The target is a bacterial MbtH domain-containing protein.

Target sequence: MSWGDETTVFDVVINHEEQYSIWPSYKPIPEGWRAVGRQGPKAECLAYIDEVWTDMRPLSLRRAMEAREAGGDAPAAQ

Starting nanobody, numbered sequentially like the target: DVQLQESGGGLVQAGGSLRLSCAASGSILSFIILGWWRQAPGKEREFVARINILGTSTLADSVKGRFTISIDSAENTLALQMNRLKPEDTAVYYCFASFLDTYWGQGTQVTVSS

Co-folded model of the target and the binder:
Amino acid sequence: MSWGDETTVFDVVINHEEQYSIWPSYKPIPEGWRAVGRQGPKAECLAYIDEVWTDMRPLSLRRAMEAREAGGDAPAAQ
Amino acid sequence: DVQLQESGGGLVQAGGSLRLSCAASGSILSFIILGWWRQAPGKEREFVARINILGTSTLADSVKGRFTISIDSAENTLALQMNRLKPEDTAVYYCFASFLDTYWGQGTQVTVSS
């Protein structure tokens, strides 16, 4: 499992919980993930993730907490 | 399979320092982002600091200038150096590591007395 290959082009990938990762562009993207449309060297993909993934809570948790703050009776997820 | 274990927590007076460590059962270099969150009593878990595998770090505004996050690949650990601690820093501190999935440690208590 090689993250340190300097010439590898990566995709930035996202899942349905709005969590981010990177994946080698030459391999099929794993089930449950999709490309966001950003490709490049590892450093550029990680810099993009640092910029856009600022709330690392899973989306389902964020939704539950937002419903509670809006006065809803929904229980917190997880 | 992935297990994370925090250590280094404890009781310290305000103004003091602590260094937290997070040991991983597998190679820490298998992850792309690692970091720390904390949870004070009665509060939601909050972000403290993260570092990507290339060494770029991001810290919460409340800890900038006081905390430093680092990866020690030789020791296979993630560290959080906490300086000039305040009572507001009292919390259980959790390490995390992420590649596709995100894994969490069990937490270590940090208590800062005035």

All structures and binding outcomes here are computed predictions, not measurements.

## Variant 1: Arg50Ile

The binder's Arg50, in CDR2, hydrogen-bonds to the backbone of target Asp50 and Trp53 and rests against Met56. Arg50Ile gives a much poorer predicted binder, with no reliable placement on the target. Isoleucine cannot donate side-chain hydrogen bonds, so it probably removes an anchor. The starting design remains the parent sequence, which is replaced only when a variant improves on it.

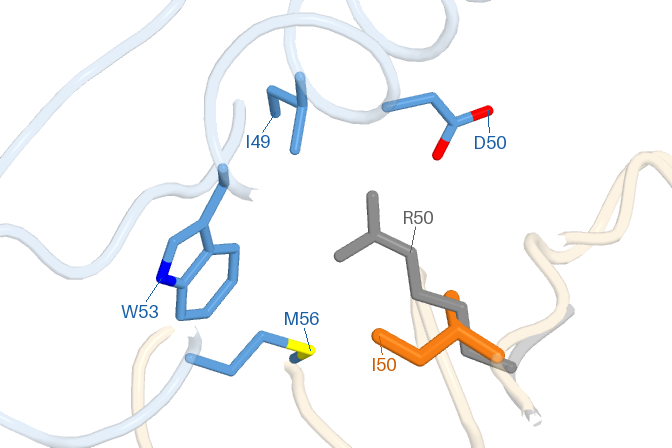
Arg50Ile laid onto the earlier pose, with the old side chain gray, the new one orange and target Ile49, Asp50, Trp53 and Met56 blue. Throughout, dashed lines are the polar contacts of just the one model drawn; the text goes by what most predictions agree on, which may be fewer bonds.

## Variant 2: Thr58Ile

Thr58, also in CDR2, has no lasting contact with the target. With Thr58Ile, the nanobody is a better predicted binder. Ile58 lies against target Asp50, which now also forms a salt bridge with the binder's Arg50. The nonpolar side chain may shelter this charge pair. The change enters the parent sequence.

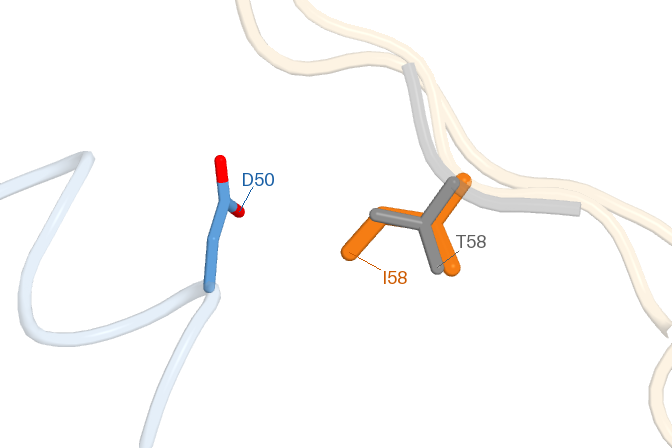
Thr58Ile beside target Asp50.

## Variant 3: Ile32Lys and Phe96His

Ile32 in CDR1 sits against target Ser21, Ile22 and Leu46, while Phe96 in CDR3 touches target Met56. Together, Ile32Lys and Phe96His make a far poorer predicted binder, and no convincing complex emerges. Both bring polar groups to largely nonpolar contacts, so either could be responsible.

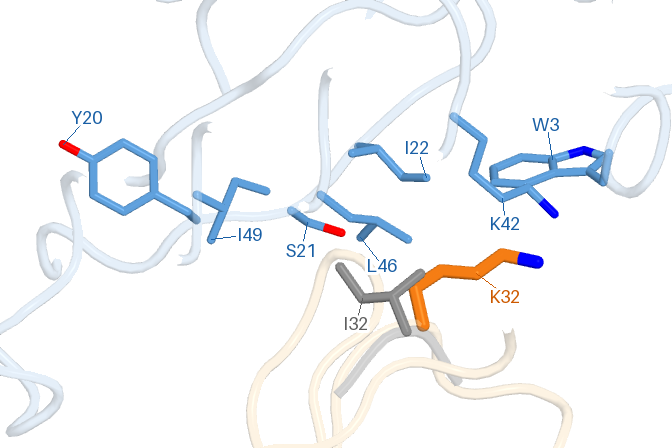
Ile32Lys near target Ser21, Ile22 and Leu46.

## Variant 4: Ile53Trp

Ile53 in CDR2 only grazes target Lys42 and Leu46. The Ile53Trp variant is a much poorer predicted binder. Tryptophan packs against both helix residues, but the salt bridge from the binder's framework Glu44 to target Arg68 disappears. The bulky ring may shift the whole nanobody, trading a distant interaction for local contact.

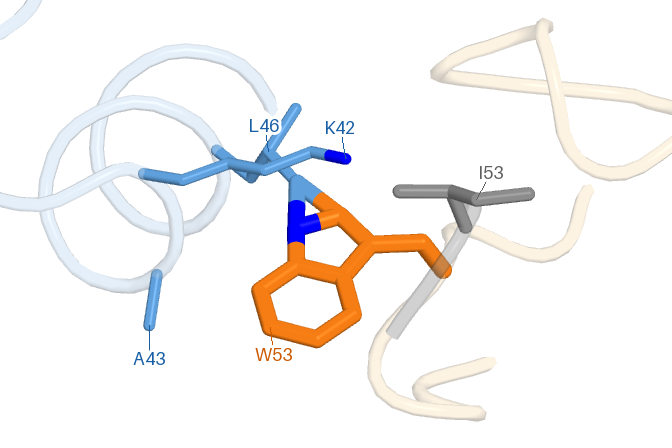
Ile53Trp with target Lys42, Ala43 and Leu46.

## Variant 5: Ile32Ala

Ile32Ala shortens the CDR1 side chain that spans target Ser21 and Ile22 on a strand and Leu46 on a helix. The result is a far poorer predicted binder. Alanine keeps only Ile22, which the binder's Phe99 now also touches. A methyl group probably cannot fill the space between strand and helix.

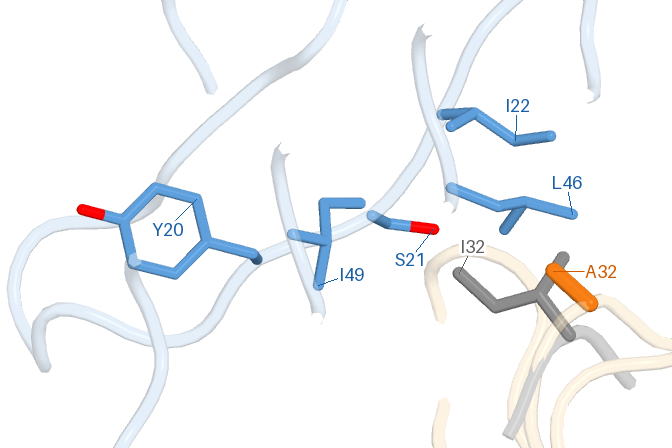
Ile32Ala among target Ser21, Ile22 and Leu46.

## Variant 6: Ile33Phe and Ile58Arg

Ile33 in CDR1 contacts target Trp53, and Ile58 contacts target Asp50. Combining Ile33Phe with Ile58Arg yields a poorer predicted binder. Phe33 adds target Ile49, while Arg58 hydrogen-bonds to the backbone of target Asp50 and touches Thr54. However, the binder's Glu44 leaves target Met65. The larger side chains may unsettle the overall fit, though their effects cannot be separated.

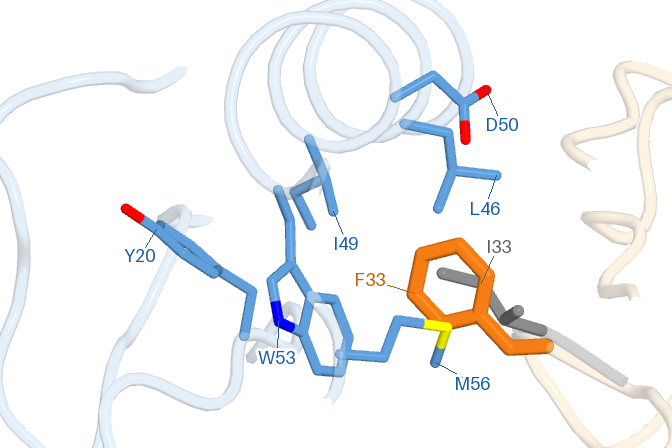
Ile33Phe near target Ile49 and Trp53.

## Variant 7: Leu100Ile

Leu100 in CDR3 packs against target Trp23 and Trp33, and its backbone hydrogen-bonds to target Ser21. Leu100Ile is an about equally good predicted binder. All three interactions survive, and the binder's Asn52 picks up target Leu46. The tryptophans seem to accept either branched side chain of this size. The parent sequence keeps leucine.

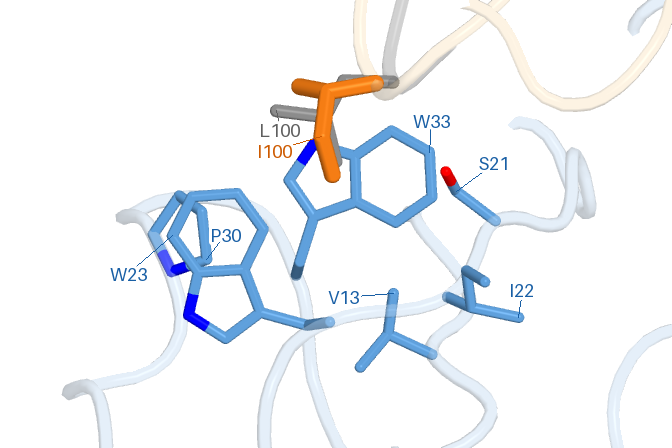
Leu100Ile with target Ser21, Trp23 and Trp33.

## Variant 8: Ile32Leu and Phe96Tyr

Ile32Leu alters the branching of the residue on target Ser21, Ile22 and Leu46, and Phe96Tyr adds a hydroxyl to the ring on target Met56. This pair makes a much poorer predicted binder. Leu32 touches target Trp3 and Ile22 but loses Ser21 and Leu46, while Tyr96 stays on Met56. A worse fit at 32, an awkwardly placed hydroxyl or both could be the cause.

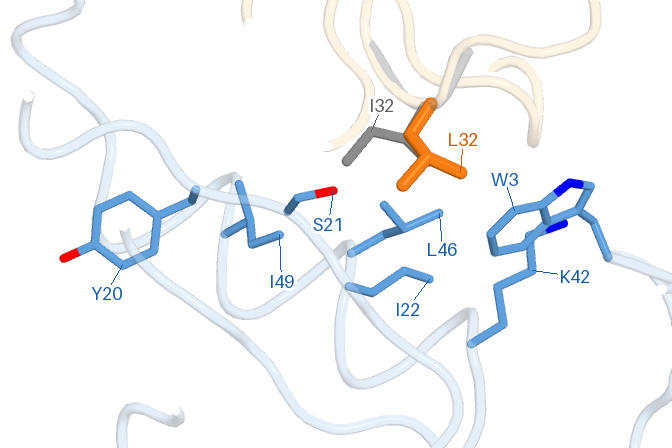
Ile32Leu among target Trp3, Ser21, Ile22 and Leu46.

## Variant 9: Ile32Ser

Ile32Ser puts a small polar residue where isoleucine meets target Ser21, Ile22 and Leu46. It is a poorer predicted binder. Serine merely brushes all three, although the binder's Asn52 gains target Leu46. Lost packing is again the likely cost, but the contacts do not clearly explain why serine does less harm than alanine.

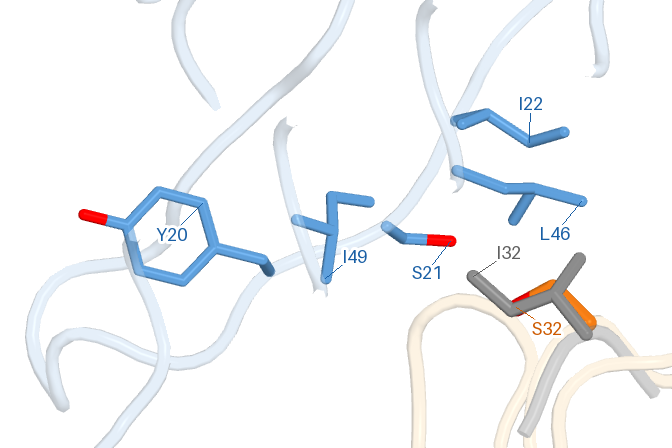
Ile32Ser facing target Ser21, Ile22 and Leu46.

## Variant 10: Phe99Leu

The ring of Phe99 in CDR3 rests on target Trp23. Phe99Leu leaves the nanobody a poorer predicted binder. The Trp23 contact goes, and the backbone hydrogen bond to target Ser21 passes from binder residue 100 to 99. This suggests that the aromatic contact helps hold the loop in position.

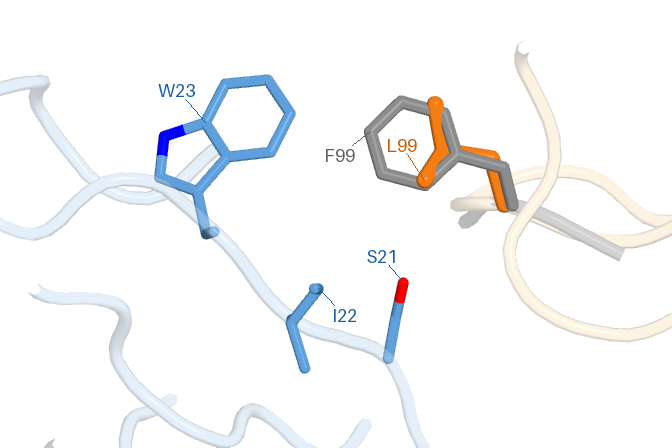
Phe99Leu beside target Ser21, Ile22 and Trp23.

## Variant 11: Leu100Tyr

Leu100Tyr introduces a ring at the CDR3 position that touches target Trp23 and Trp33 and bonds through its backbone to Ser21. A far poorer predicted binder results, with no dependable binding arrangement. Tyrosine is probably too large, or too polar at its tip, for a space that takes leucine or isoleucine.

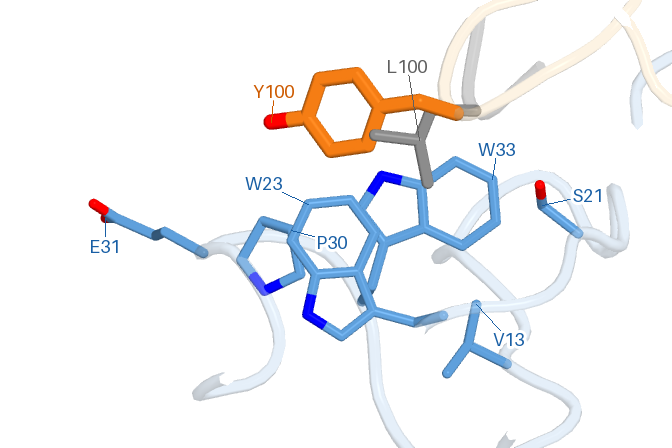
Leu100Tyr near target Ser21, Trp23 and Trp33.

## Variant 12: Ser98Thr and Thr102Lys

In CDR3, Ser98 lightly touches target Trp53, and Thr102 just reaches target Gln19. Ser98Thr with Thr102Lys produces a better predicted binder. Thr98 has no steady contact, while Lys102 hydrogen-bonds to the backbone of target Met56. Lysine's long reach offers one explanation, but threonine could also steady the loop, and neither is tested alone. Both join Ile58 in the parent sequence.

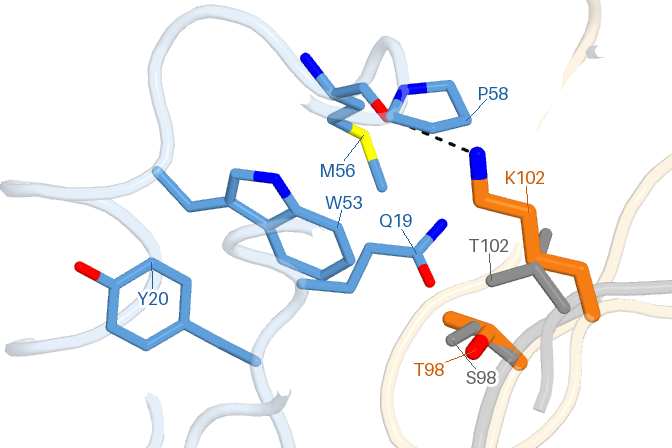
Thr102Lys and Ser98Thr with target Gln19, Trp53 and Met56.

## Variant 13: Phe99Ile and Leu100Met

In this parent sequence, Phe99 contacts target Met1, Trp3 and Trp23, while Leu100 holds target Ser21, Trp23 and Trp33. The variant with Phe99Ile and Leu100Met is a much poorer predicted binder. Ile99 makes no lasting contact, and Met100 retains only Trp23. The binder's Phe47 gains target Met56, but this apparently cannot offset the loosened CDR3. Either change may contribute.

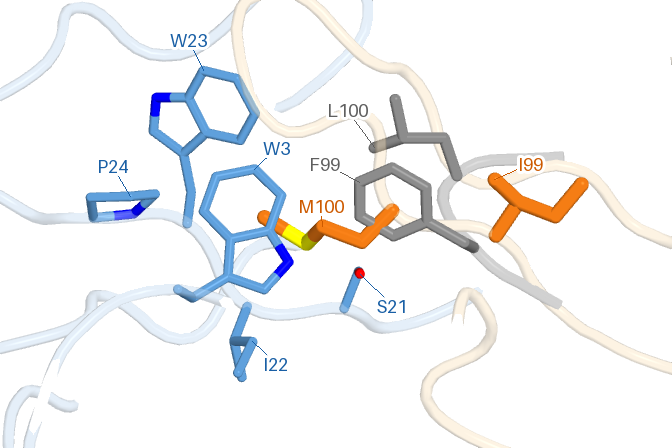
Leu100Met and Phe99Ile near target Trp3, Ser21 and Trp23, with the old binder laid onto the new pose.

## Variant 14: Leu54Phe

Leu54 in CDR2 lies on target Ala43 and Leu46. Leu54Phe turns out to be a poorer predicted binder. The ring keeps both contacts and adds target Lys42, while the backbone bond to target Ser21 moves from the binder's Leu100 to Phe99. Extra bulk against the helix may disturb the seating of CDR3.

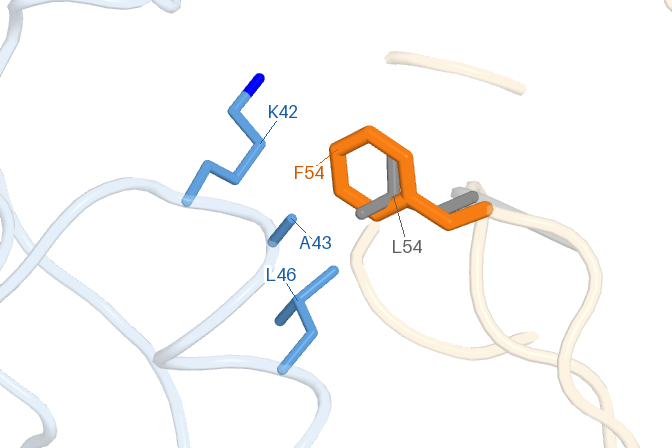
Leu54Phe against target Lys42, Ala43 and Leu46.

## Variant 15: Ile32Leu

Ile32 now contacts target Trp3, Ser21, Ile22 and Leu46. On its own, Ile32Leu gives a poorer predicted binder. Leucine loses Trp3, and the binder's Leu100 loses its backbone bond to target Ser21. Since the two side chains are isomers, shape probably matters here. The milder setback than in variant 8 hints that Tyr96 added harm there, though the parent sequences differ.

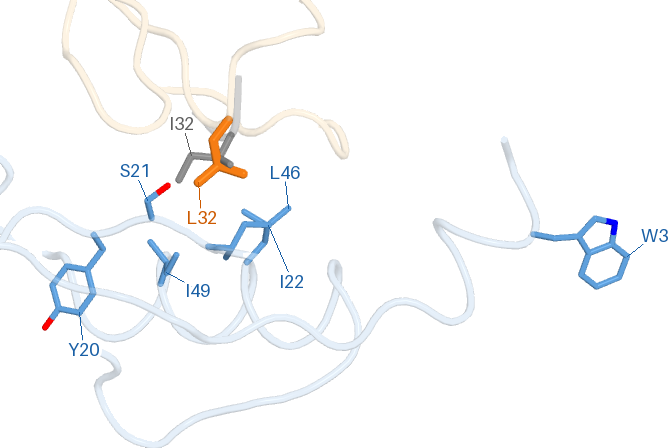
Ile32Leu with target Trp3, Ser21, Ile22 and Leu46.

## Variant 16: Phe96Met

Phe96Met replaces the CDR3 ring on target Met56 with a flexible nonpolar chain. This makes a better predicted binder. Met96 keeps that contact, and the binder's framework Trp37 also settles against Met56. Elsewhere, the binder's Asn52 gains target Leu46, and Lys102 hydrogen-bonds to target Gln19. Methionine may adapt more readily than a rigid ring, letting other residues close in. The change is kept.

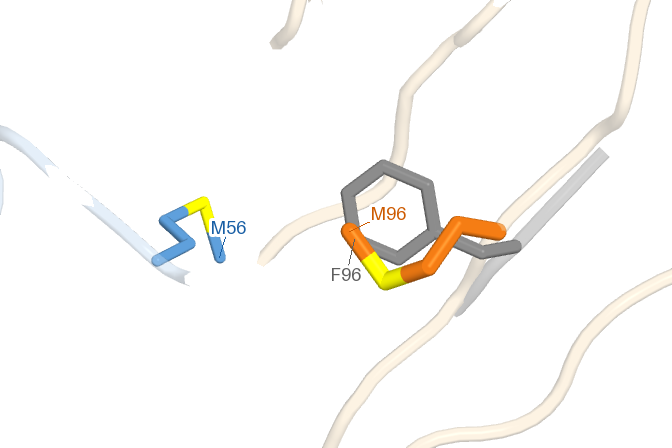
Phe96Met beside target Met56.

## What the predictions favor

The best design carries Thr58Ile, Phe96Met, Ser98Thr and Thr102Lys. It is a far better predicted binder than the starting nanobody, and its interface is modelled with confidence.

Final sequence: DVQLQESGGGLVQAGGSLRLSCAASGSILSFIILGWWRQAPGKEREFVARINILGTSILADSVKGRFTISIDSAENTLALQMNRLKPEDTAVYYCMATFLDKYWGQGTQVTVSS

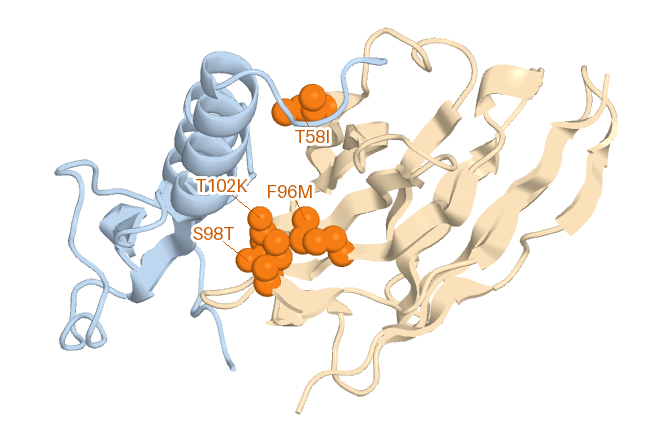
The final complex, with the target pale blue, the binder pale orange and side chains that differ from the start as orange spheres.

The predictions favor closely fitted nonpolar side chains. At binder position 32, isoleucine spans target Trp3, Ser21, Ile22 and Leu46, and every replacement tried fares worse. In CDR3, an aromatic ring at 99 and leucine or isoleucine at 100 suit the target's Trp3, Trp23 and Trp33, with a backbone bond to Ser21. Target Met56 is best met by flexible methionine at 96, alongside the binder's Ile33 and Trp37.

Polar anchors complete the modelled interface. The binder's Arg50 pairs with target Asp50 and bonds to the Trp53 backbone, with Asn52 and nonpolar Ile58 also on Asp50. Its Lys102, introduced together with Thr98, reaches target Gln19 and the Met56 backbone, and its Glu44 pairs with target Arg68.

The predictions argue against removing the binder's Arg50, shrinking or reshaping Ile32, losing the ring at 99, or placing aromatics at 53, 54 or 100. At 53 and 54, larger rings add local contacts while bonds elsewhere are lost or rearranged, so each change needs judging across the whole interface.